# Redesigning an antibody Fv against a Desulfonatronum anti-sigma factor antagonist

Target, the anti-sigma factor antagonist (possibly one domain of it): MEIKENSRREIVVFTLQGRLDGNEAQAFEERVLIKLDQGATKLVFDFHQLDYINSSGLRVLVMTYQRLQAANGRIAICGLKDYIQEIFDISGYNEIFAMYADCDAALRELQDK

Starting antibody Fv, heavy and light variable domains: VH: QVQLQQSDAELVKPGASVKISCKASGYTFTSDVFHWAKQKPEQGLEWIGYILTSSGNTKYNEKFKGKATLTADKSSSTAYMQLNSLTSEDSAVYFCKREDDEHWGQGTTLTVSS VL: DIQMTQSPASLSVSVGETVTITCRASENIFFLLAWYQQKQGKSPQLLVYALGILADGVPSRFSGSGSGTQYSLKINSLQSEDFGSYYCQHLLNVPQTFGGGTRLEIK

A model of the two together, with the target as the first chain:
Amino acid sequence: MEIKENSRREIVVFTLQGRLDGNEAQAFEERVLIKLDQGATKLVFDFHQLDYINSSGLRVLVMTYQRLQAANGRIAICGLKDYIQEIFDISGYNEIFAMYADCDAALRELQDK
Amino acid sequence: QVQLQQSDAELVKPGASVKISCKASGYTFTSDVFHWAKQKPEQGLEWIGYILTSSGNTKYNEKFKGKATLTADKSSSTAYMQLNSLTSEDSAVYFCKREDDEHWGQGTTLTVSS
Amino acid sequence: DIQMTQSPASLSVSVGETVTITCRASENIFFLLAWYQQKQGKSPQLLVYALGILADGVPSRFSGSGSGTQYSLKINSLQSEDFGSYYCQHLLNVPQTFGGGTRLEIK
Repeated sequence: MEIKENSRREIVVFTLQGRLDGNEAQAFEERVLIKLDQGATKLVFDFHQLDYINSSGLRVLVMTYQRLQAANGRIAICGLKDYIQEIFDISGYNEIFAMYADCDAALRELQDK
Repeated sequence: QVQLQQSDAELVKPGASVKISCKASGYTFTSDVFHWAKQKPEQGLEWIGYILTSSGNTKYNEKFKGKATLTADKSSSTAYMQLNSLTSEDSAVYFCKREDDEHWGQGTTLTVSS
Repeated sequence: DIQMTQSPASLSVSVGETVTITCRASENIFFLLAWYQQKQGKSPQLLVYALGILADGVPSRFSGSGSGTQYSLKINSLQSEDFGSYYCQHLLNVPQTFGGGTRLEIK
């Protein structure tokens, strides 16, 4: 798994490639927690190169959502491949997370709010 | 095709310590997350904690802090759980589980008897 | 700590019946729940995770549902190999507690 981090104004963008499961999810969580502890309140998870996610990966998304909710911040997810989008739909996560077709759409929504 | 092989059943006296092992066998040296659970007869499962074999980082159920110590040997993909100051309340079957593929070990029965 | 209350504790049912097992969490667990089957003398085995995702090899007669604090496992058209114990587990935060279990017996 590769993780890229960028900041655009006040928005932290994480771009993941590969699988978000088990140990990879733990590593990603550590990276996200560092930014949250530094006071980041707007995060984008760009998943356009994400090939797989399991319960461990989904837990990181939920943890991030909860932390940002407590801080009046926001999370957006973008670029989901169709088969991963289906996992989110079956699991009910489309009702919790703001999801966008690509990173630019996600950034536009977070920058105004 | 990963299998989790736990160490053999233990019969020990109160006050002793025991170290239970959980070895993943397969062809890949991967970093793993191993979870541990306790099951007493006619009772449910209790989550004990987990360990990342890559870093040695752990998380524990507060109930088991001081009772259980999780360690790992990343070169052999083996997780260990040490249980200290044993009492009859520690008599149980202990399971390890690998997070990535949800495989459980076969269980290790611990009997603490005077 | 999040407490998981599982019901019923036991059931006696006939082959062909439909069974529903329920887990209630003390707080929202955001669909982060797994269901396990345990045969007597064996290790638990994953059935369902992340609400409705079946583990490999699990028959389609098993299904999970729920939201918020209330979750269910449904077994349609029960088969003789389905008897045993069933457990839910939340996967949200530490400790990842289990439900108390449901023992499913064939009548």

The site was largely helical. The heavy chain faced a mostly polar area around target Gly22, Asn23, Gln26 and Ser56. The light chain covered a more hydrophobic surface that included target Leu58, Val62, Ile87, Tyr93 and Ile96. Residues are numbered sequentially along each chain, without an antibody numbering scheme.

Nothing was measured in the laboratory: every structure and every effect was a computed prediction. Each mutant was built from the best design so far and compared with it, and its replacements were carried forward only if it did better.

## Mutant 1

Under heavy L52N + light I53V, the predicted affinity moved upward. Heavy Leu52 in CDR-H2 had simply rested against target Gln26, whereas asparagine hydrogen-bonded to both Gln26 and Asn23. Heavy Ser31, Asp32 and Thr53 also gained bonds to target Asn23, while heavy Ser54 lost its own. In CDR-L2, the shorter light Val53 left target Ile87 and only grazed Ile90 and Ser91.

Matching an amide to the target's amides was the likelier source of the gain, although neither replacement was tested alone. Both were carried forward.

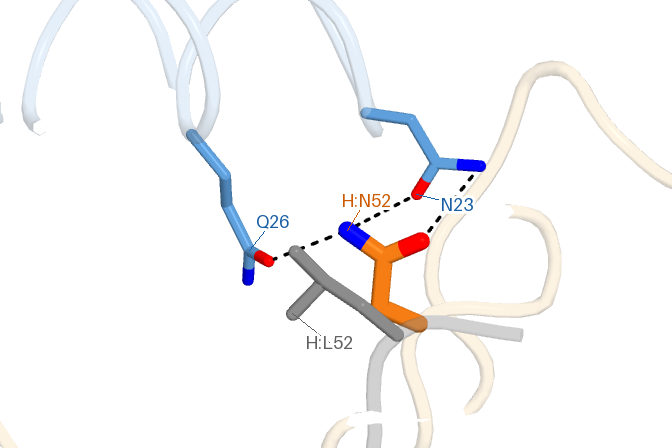
Heavy L52N beside target Asn23 and Gln26, with the old side chain gray, the new one orange and target residues blue. Dashes in these pictures mark polar contacts in a single prediction; the text follows the consensus of the predictions, so the two can differ.

## Mutant 2

In the heavy V33N + light F31M mutant, the modelled interaction was preserved. Heavy Val33 in CDR-H1 had sat against target Asn23 and Gln26. Asparagine hardly reached them, and heavy Asp32 and Thr53 lost their bonds to Asn23. Light Met31 in CDR-L1 covered target Gly92, Tyr93 and Ile96 as phenylalanine had, suggesting that a flexible hydrophobic side chain could stand in for the ring.

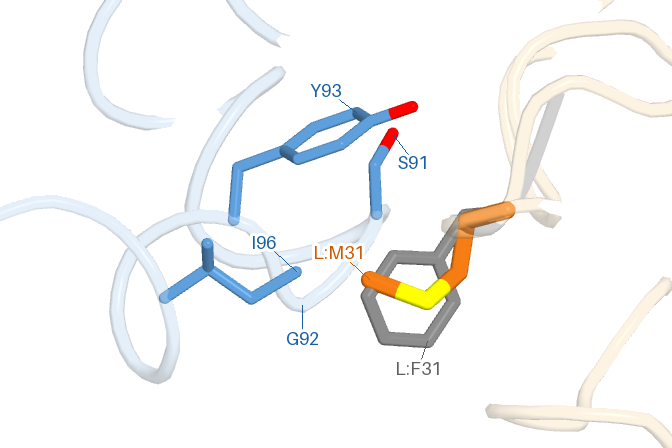
Light F31M with target Ser91, Gly92, Tyr93 and Ile96.

## Mutant 3

Following light F30I + L92K, the Fv was predicted to bind more weakly. Light Phe30 in CDR-L1 had spanned target Val62, Tyr65 and Gln66. Isoleucine kept the backbone hydrogen bond to target Tyr93 but missed Tyr65. In CDR-L3, light Lys92 lost leucine's faint contact with target Val62 and placed a positive charge near Arg59. Either reduced coverage or charge repulsion could have been responsible.

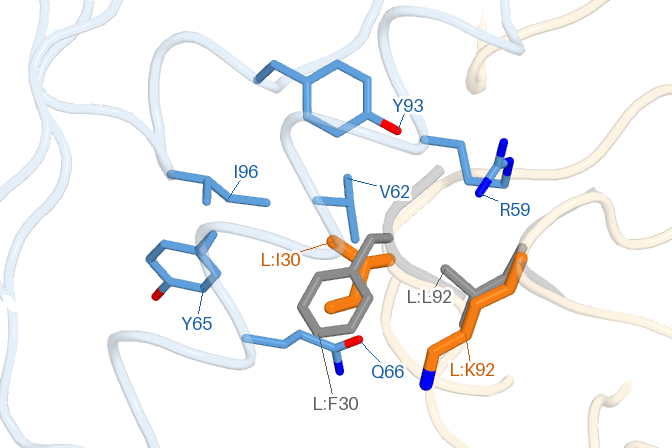
Light F30I + L92K with target Arg59, Val62, Tyr65, Gln66, Tyr93 and Ile96.

## Mutant 4

With heavy D32Q + light L32E, the computed affinity fell. Heavy Gln32 retained the backbone bond to target Asn23. Light Leu32 in CDR-L1 had nestled against target Leu58, Arg59 and Val62, while glutamate gave up Leu58 and hydrogen-bonded to Tyr93. Despite the nearby arginine, the new bond probably did not repay the cost of removing water from a carboxylate on this hydrophobic surface.

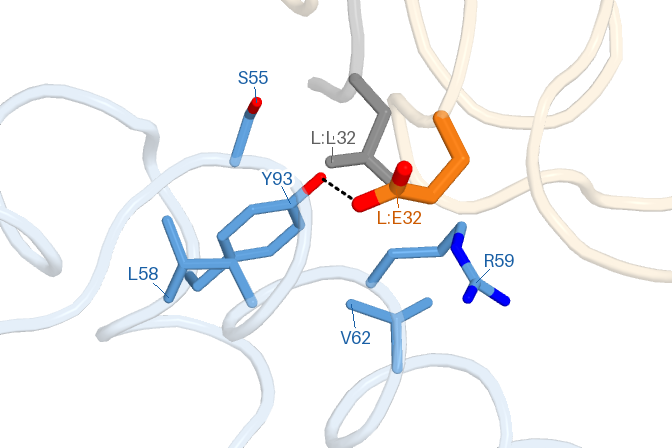
Light L32E with target Ser55, Leu58, Arg59, Val62 and Tyr93.

## Mutant 5

In the heavy T53N + light F30V mutant, the predicted interaction was weakened. Heavy Thr53 had hydrogen-bonded to target Asn23, but asparagine made no stable contact. Light Val30 kept the backbone bond to target Tyr93 and the contact with Val62, yet reached neither Tyr65 nor Gln66. As in mutant 3, a smaller residue here accompanied a loss, suggesting that the ring's reach mattered.

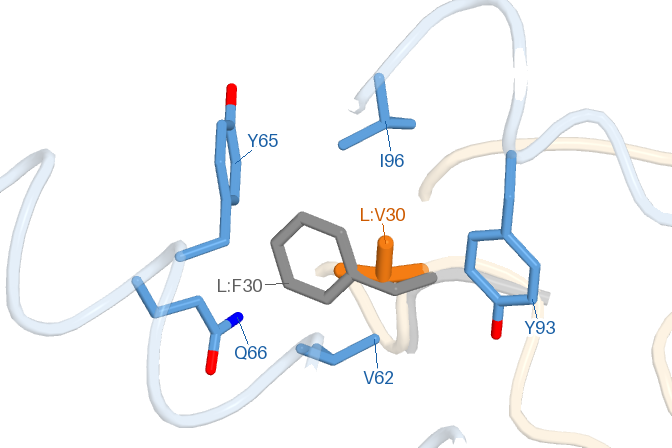
Light F30V with target Val62, Tyr65, Gln66, Tyr93 and Ile96.

## Mutant 6

Following light G52A + V94Y, the Fv was expected to bind more strongly. Light Ala52 in CDR-L2 brushed target Ile90, just as glycine had. In CDR-L3, light Val94 had made no lasting contact, whereas tyrosine just reached target Gln26 and Arg59. Such faint contacts did not fully explain the gain, though the ring may have extended the interface or alanine stiffened its loop. Both replacements were kept.

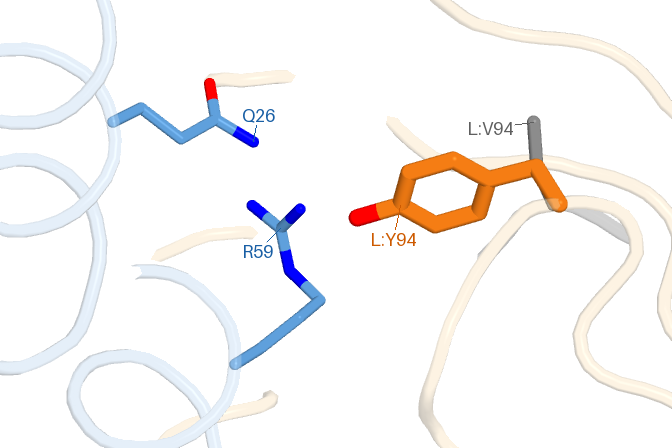
Light V94Y with target Gln26 and Arg59.

## Mutant 7

Under heavy E99M + light L32N, the predicted affinity dropped steeply. Heavy Glu99 in CDR-H3 had hydrogen-bonded to target Ser56, and methionine kept the contact without the bond. Light Asn32 traded leucine's contacts with target Leu58, Arg59 and Val62 for a bond to Tyr93. Both replacements appeared mismatched, one nonpolar beside a hydroxyl and the other polar on a hydrophobic patch.

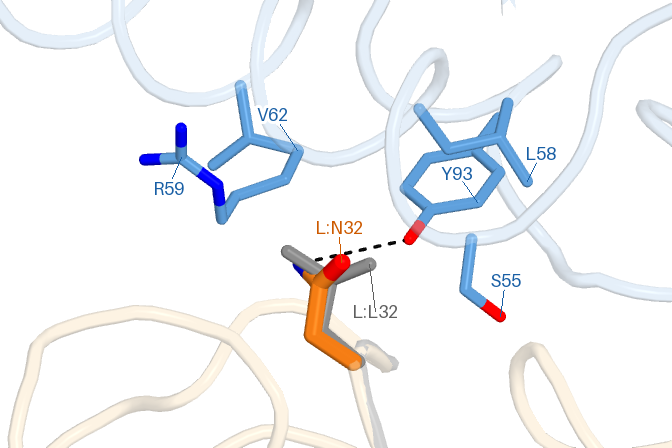
Light L32N with target Ser55, Leu58, Arg59, Val62 and Tyr93.

## Mutant 8

In the heavy D32P + S54N mutant, the computed interaction held steady. Heavy Pro32 leaned on target Asn23 but lost aspartate's backbone bond to it, and heavy Asn54 lost serine's marginal contact. Heavy Ser31 and Asn52 also lost bonds to Asn23, while Ser31 gained one to target Gly22 and heavy Asp100 one to target Ser56. This polar area seemed able to exchange one set of bonds for another.

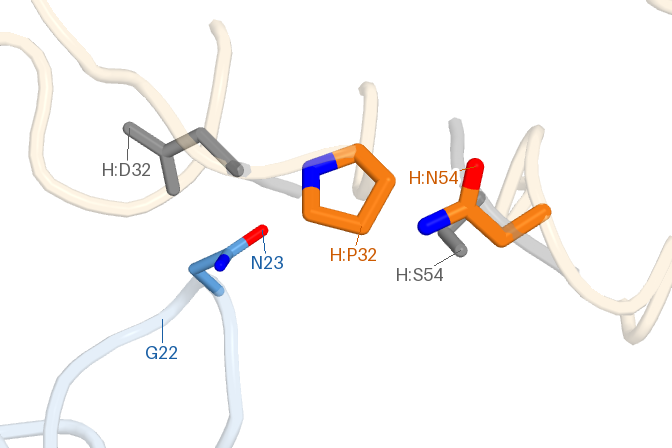
Heavy D32P + S54N with target Gly22 and Asn23.

## Mutant 9

Following heavy S54V + light L32Y, the Fv was predicted to bind far more weakly. The complex could not be modelled reliably, so no new contacts could be assigned. Heavy Ser54 had only skimmed target Asn23, whereas light Leu32 had fitted against target Leu58, Arg59 and Val62. A tyrosine too bulky for that space was a plausible but unconfirmed cause.

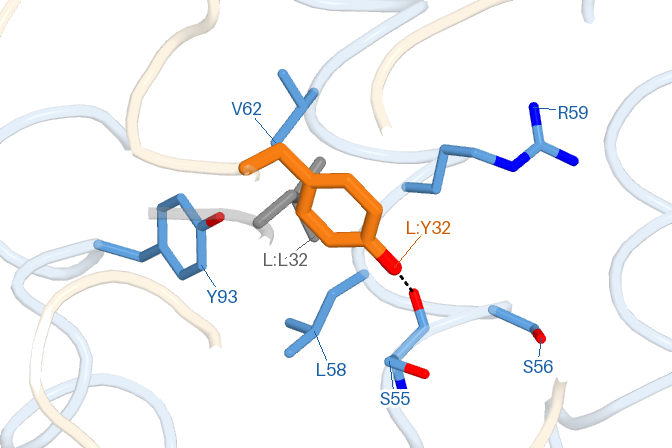
Light L32Y with target Ser55, Ser56, Leu58, Arg59, Val62 and Tyr93.

## Mutant 10

Under heavy T30N + D32V, the modelled affinity hardly moved. Both original CDR-H1 residues had bonded to target Asn23 through their backbones. Heavy Asn30 made no steady contact, Val32 made only a faint one, and the intervening Ser31 lost its backbone bond too. These bonds apparently contributed little, perhaps because water could replace them.

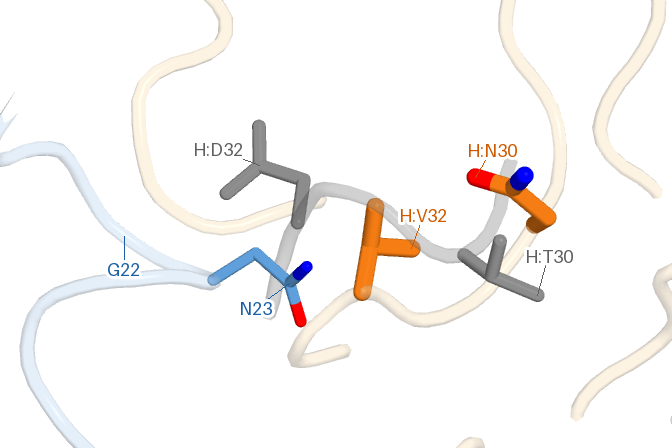
Heavy T30N + D32V with target Gly22 and Asn23.

## Mutant 11

In the light L32D + A50Y mutant, the predicted interaction was greatly weakened. Light Asp32 bonded to target Ser55 but abandoned the Leu58, Arg59 and Val62 patch. In CDR-L2, light Tyr50 kept alanine's backbone bond to target Ser91, added bonds to the Ile53 and Ser55 backbones, and lay against Asn54, Ser55, Leu58 and Ile87. These additions probably could not offset losing the leucine, although the tyrosine may itself have disturbed the fit.

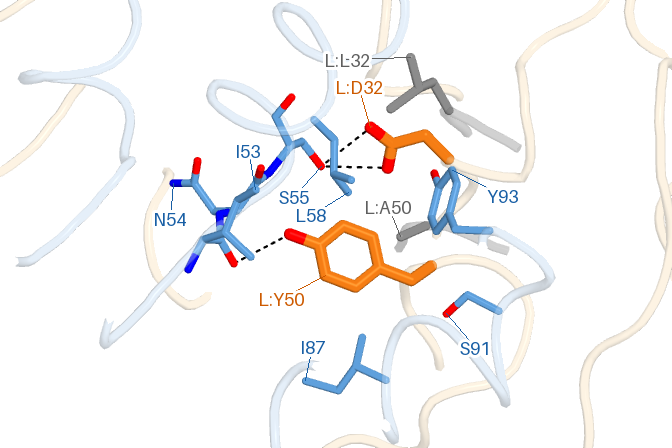
Light L32D + A50Y with target Ile53, Asn54, Ser55, Leu58, Ile87, Ser91 and Tyr93.

## Mutant 12

Following heavy T30S + D100E, the Fv was expected to bind about as strongly as before. Heavy Ser30 lost threonine's backbone bond to target Asn23. Heavy Asp100 in CDR-H3 had bonded to target Gly22 and Asn54 while lying close to the like-charged Asp21. Glutamate merely rested on Gly22, so relief from repulsion may have balanced the lost bonds.

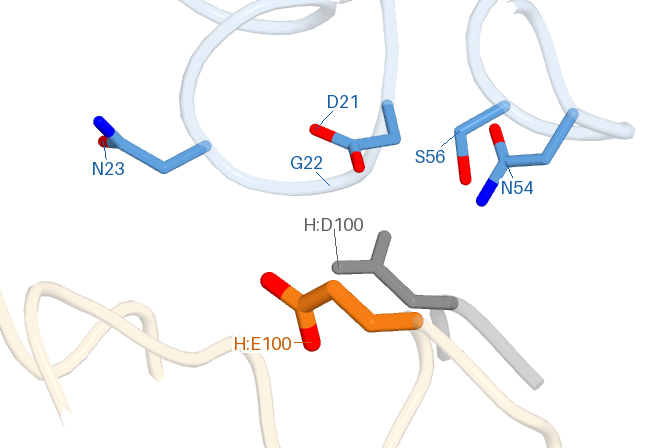
Heavy D100E with target Asp21, Gly22, Asn23, Asn54 and Ser56.

## Mutant 13

With light A50K + Y94W, the computed affinity stayed about level. Light Lys50 preserved the backbone bond to target Ser91, added one to the Ile53 backbone and lay along Asn54 and Leu58. Light Trp94 grazed target Arg59 but, unlike tyrosine, missed Gln26. Position 50 evidently had room for a long side chain, though the extra contacts brought no net benefit.

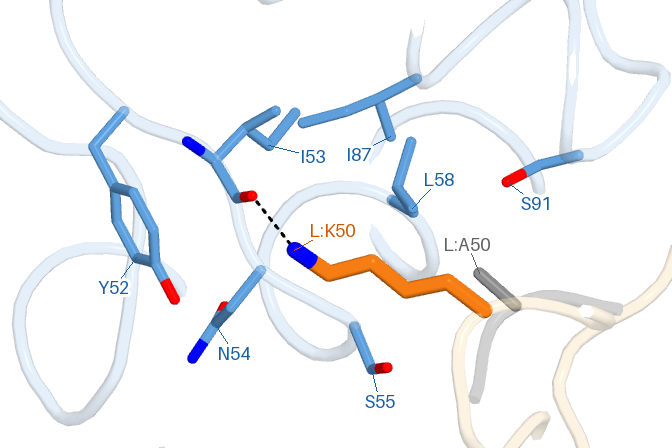
Light A50K with target Tyr52, Ile53, Asn54, Ser55, Leu58, Ile87 and Ser91.

## Mutant 14

In the light L32N + L92I mutant, the modelled interaction was weakened. Light Ile92 met target Val62 as leucine had. Light Asn32 again left the hydrophobic patch, this time bonding to the backbone of target Ser55, and was the likelier cause. The loss was smaller than in mutant 7, hinting that heavy E99M had added to the damage there.

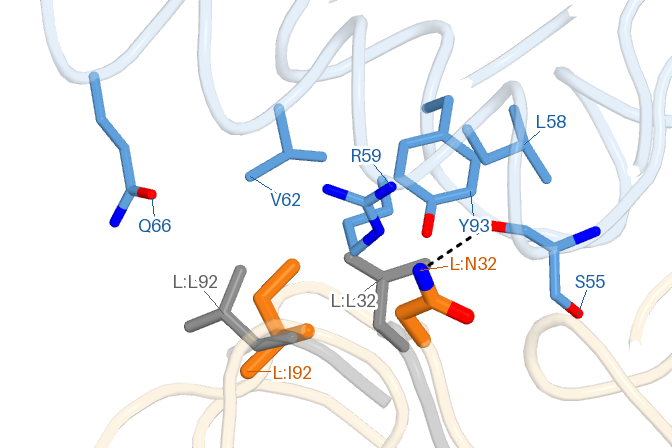
Light L32N + L92I with target Ser55, Leu58, Arg59, Val62, Gln66 and Tyr93.

## Mutant 15

Following heavy S31D + E99D, the Fv was predicted to bind more strongly. Heavy Asp31 lost serine's backbone bond to target Asn23 and only skirted Gly22 and Asn23. Heavy Asp99 kept glutamate's bond to target Ser56, and also settled against Gly22 and bonded to its backbone. Meanwhile, heavy Asp100 lost its own bond to Gly22 and no longer approached target Asp21.

The shorter carboxylate may have bridged Gly22 and Ser56 with less repulsion nearby, but its effect was not isolated. Both replacements entered the best design so far.

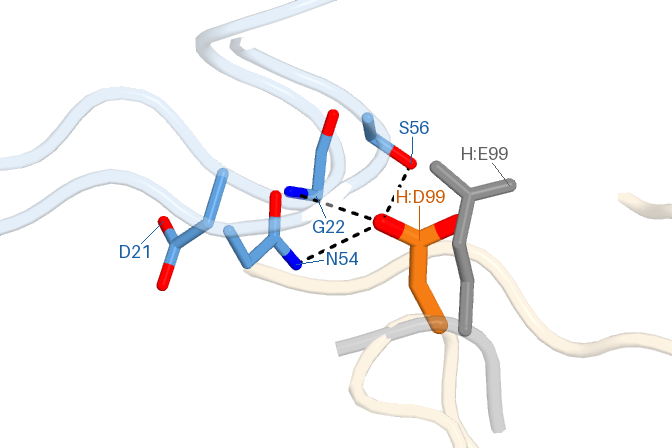
Heavy E99D with target Asp21, Gly22, Asn54 and Ser56.

## Mutant 16

Under heavy F34M + E102V, the predicted affinity was essentially unchanged. Neither position, in CDR-H1 and CDR-H3 respectively, made steady contact with the target before or after. Heavy Thr53 regained a bond to target Asn23 without evident benefit.

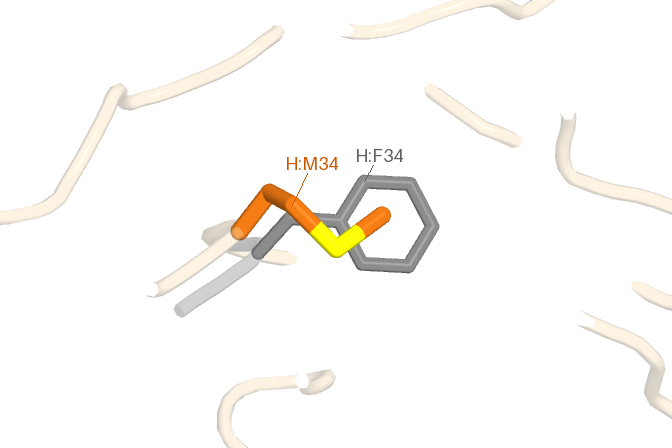
Heavy F34M, with no target residue close enough to be drawn.

## Mutant 17

In the light F31M + L32D mutant, the computed interaction was severely weakened. Light Met31 still covered target Gly92, Tyr93 and Ile96, losing Ser91 but adding a backbone bond to Tyr93. Light Asp32 lost target Leu58 and only brushed Arg59, Val62 and Tyr93. Because methionine had been tolerated in mutant 2, the short, charged aspartate was the more probable cause.

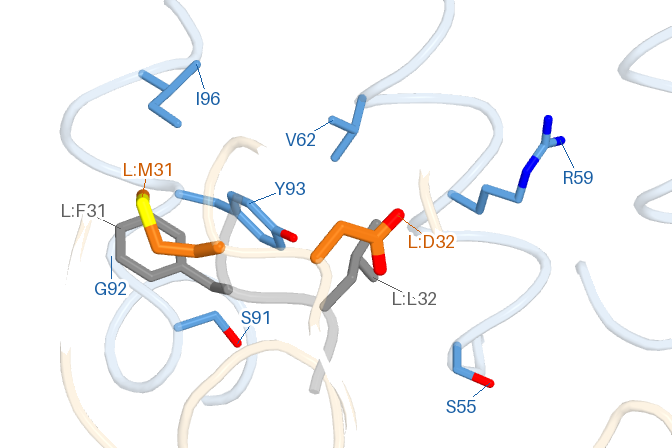
Light F31M + L32D with target Ser55, Arg59, Val62, Ser91, Gly92, Tyr93 and Ile96.

## Mutant 18

Following heavy S54D + E102V, the Fv was expected to bind about as well as before. Heavy Ser54 had come to rest against target Asn23, and aspartate loosened that contact while heavy Thr53 gained a bond there. Heavy Val102 again stayed clear of the target. Position 54 appeared peripheral enough to accept a charge.

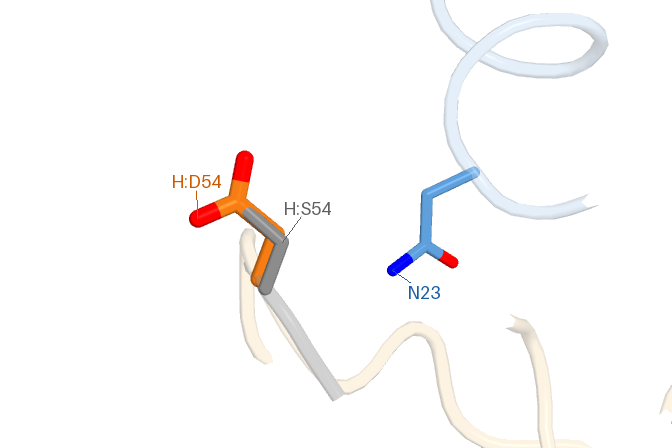
Heavy S54D beside target Asn23.

## The best design overall

Mutant 15 was the best design, combining heavy S31D + L52N + E99D with light G52A + I53V + V94Y. It was predicted to bind far more strongly than the starting Fv, and its interface was modelled with confidence.

Final sequences: VH: QVQLQQSDAELVKPGASVKISCKASGYTFTDDVFHWAKQKPEQGLEWIGYINTSSGNTKYNEKFKGKATLTADKSSSTAYMQLNSLTSEDSAVYFCKRDDDEHWGQGTTLTVSS VL: DIQMTQSPASLSVSVGETVTITCRASENIFFLLAWYQQKQGKSPQLLVYALAVLADGVPSRFSGSGSGTQYSLKINSLQSEDFGSYYCQHLLNYPQTFGGGTRLEIK

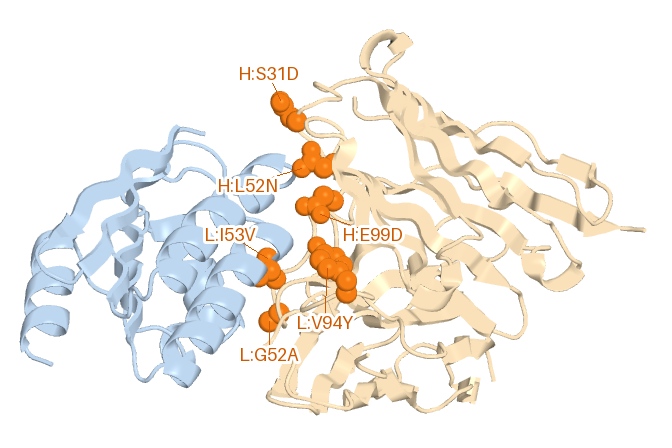
The final complex, with the target pale blue, the Fv pale orange and side chains that differ from the start as orange spheres.

## What the target wants from a binder

The predictions favored a hydrophobic CDR-L1, above all leucine at light 32 against target Leu58, Arg59 and Val62. Every mutant with a charged, polar or aromatic residue there did worse, although each carried another replacement. They also favored phenylalanine over smaller residues at light 30, and phenylalanine or methionine at light 31 over target Gly92, Tyr93 and Ile96. An aromatic residue at light 94, near target Arg59, may have helped.

On the heavy side, the predictions favored short polar side chains: asparagine at 52 for target Asn23 and Gln26, and aspartate at 99 for target Gly22 and Ser56. Heavy positions 30, 32, 34 and 102 tolerated varied or dissimilar residues, and individual CDR-H1 backbone bonds appeared dispensable. The predictions argued tentatively against a nonpolar residue at heavy 99 or a positive charge at light 92, and most clearly against trading the hydrophobic fit of light Leu32 for a hydrogen bond.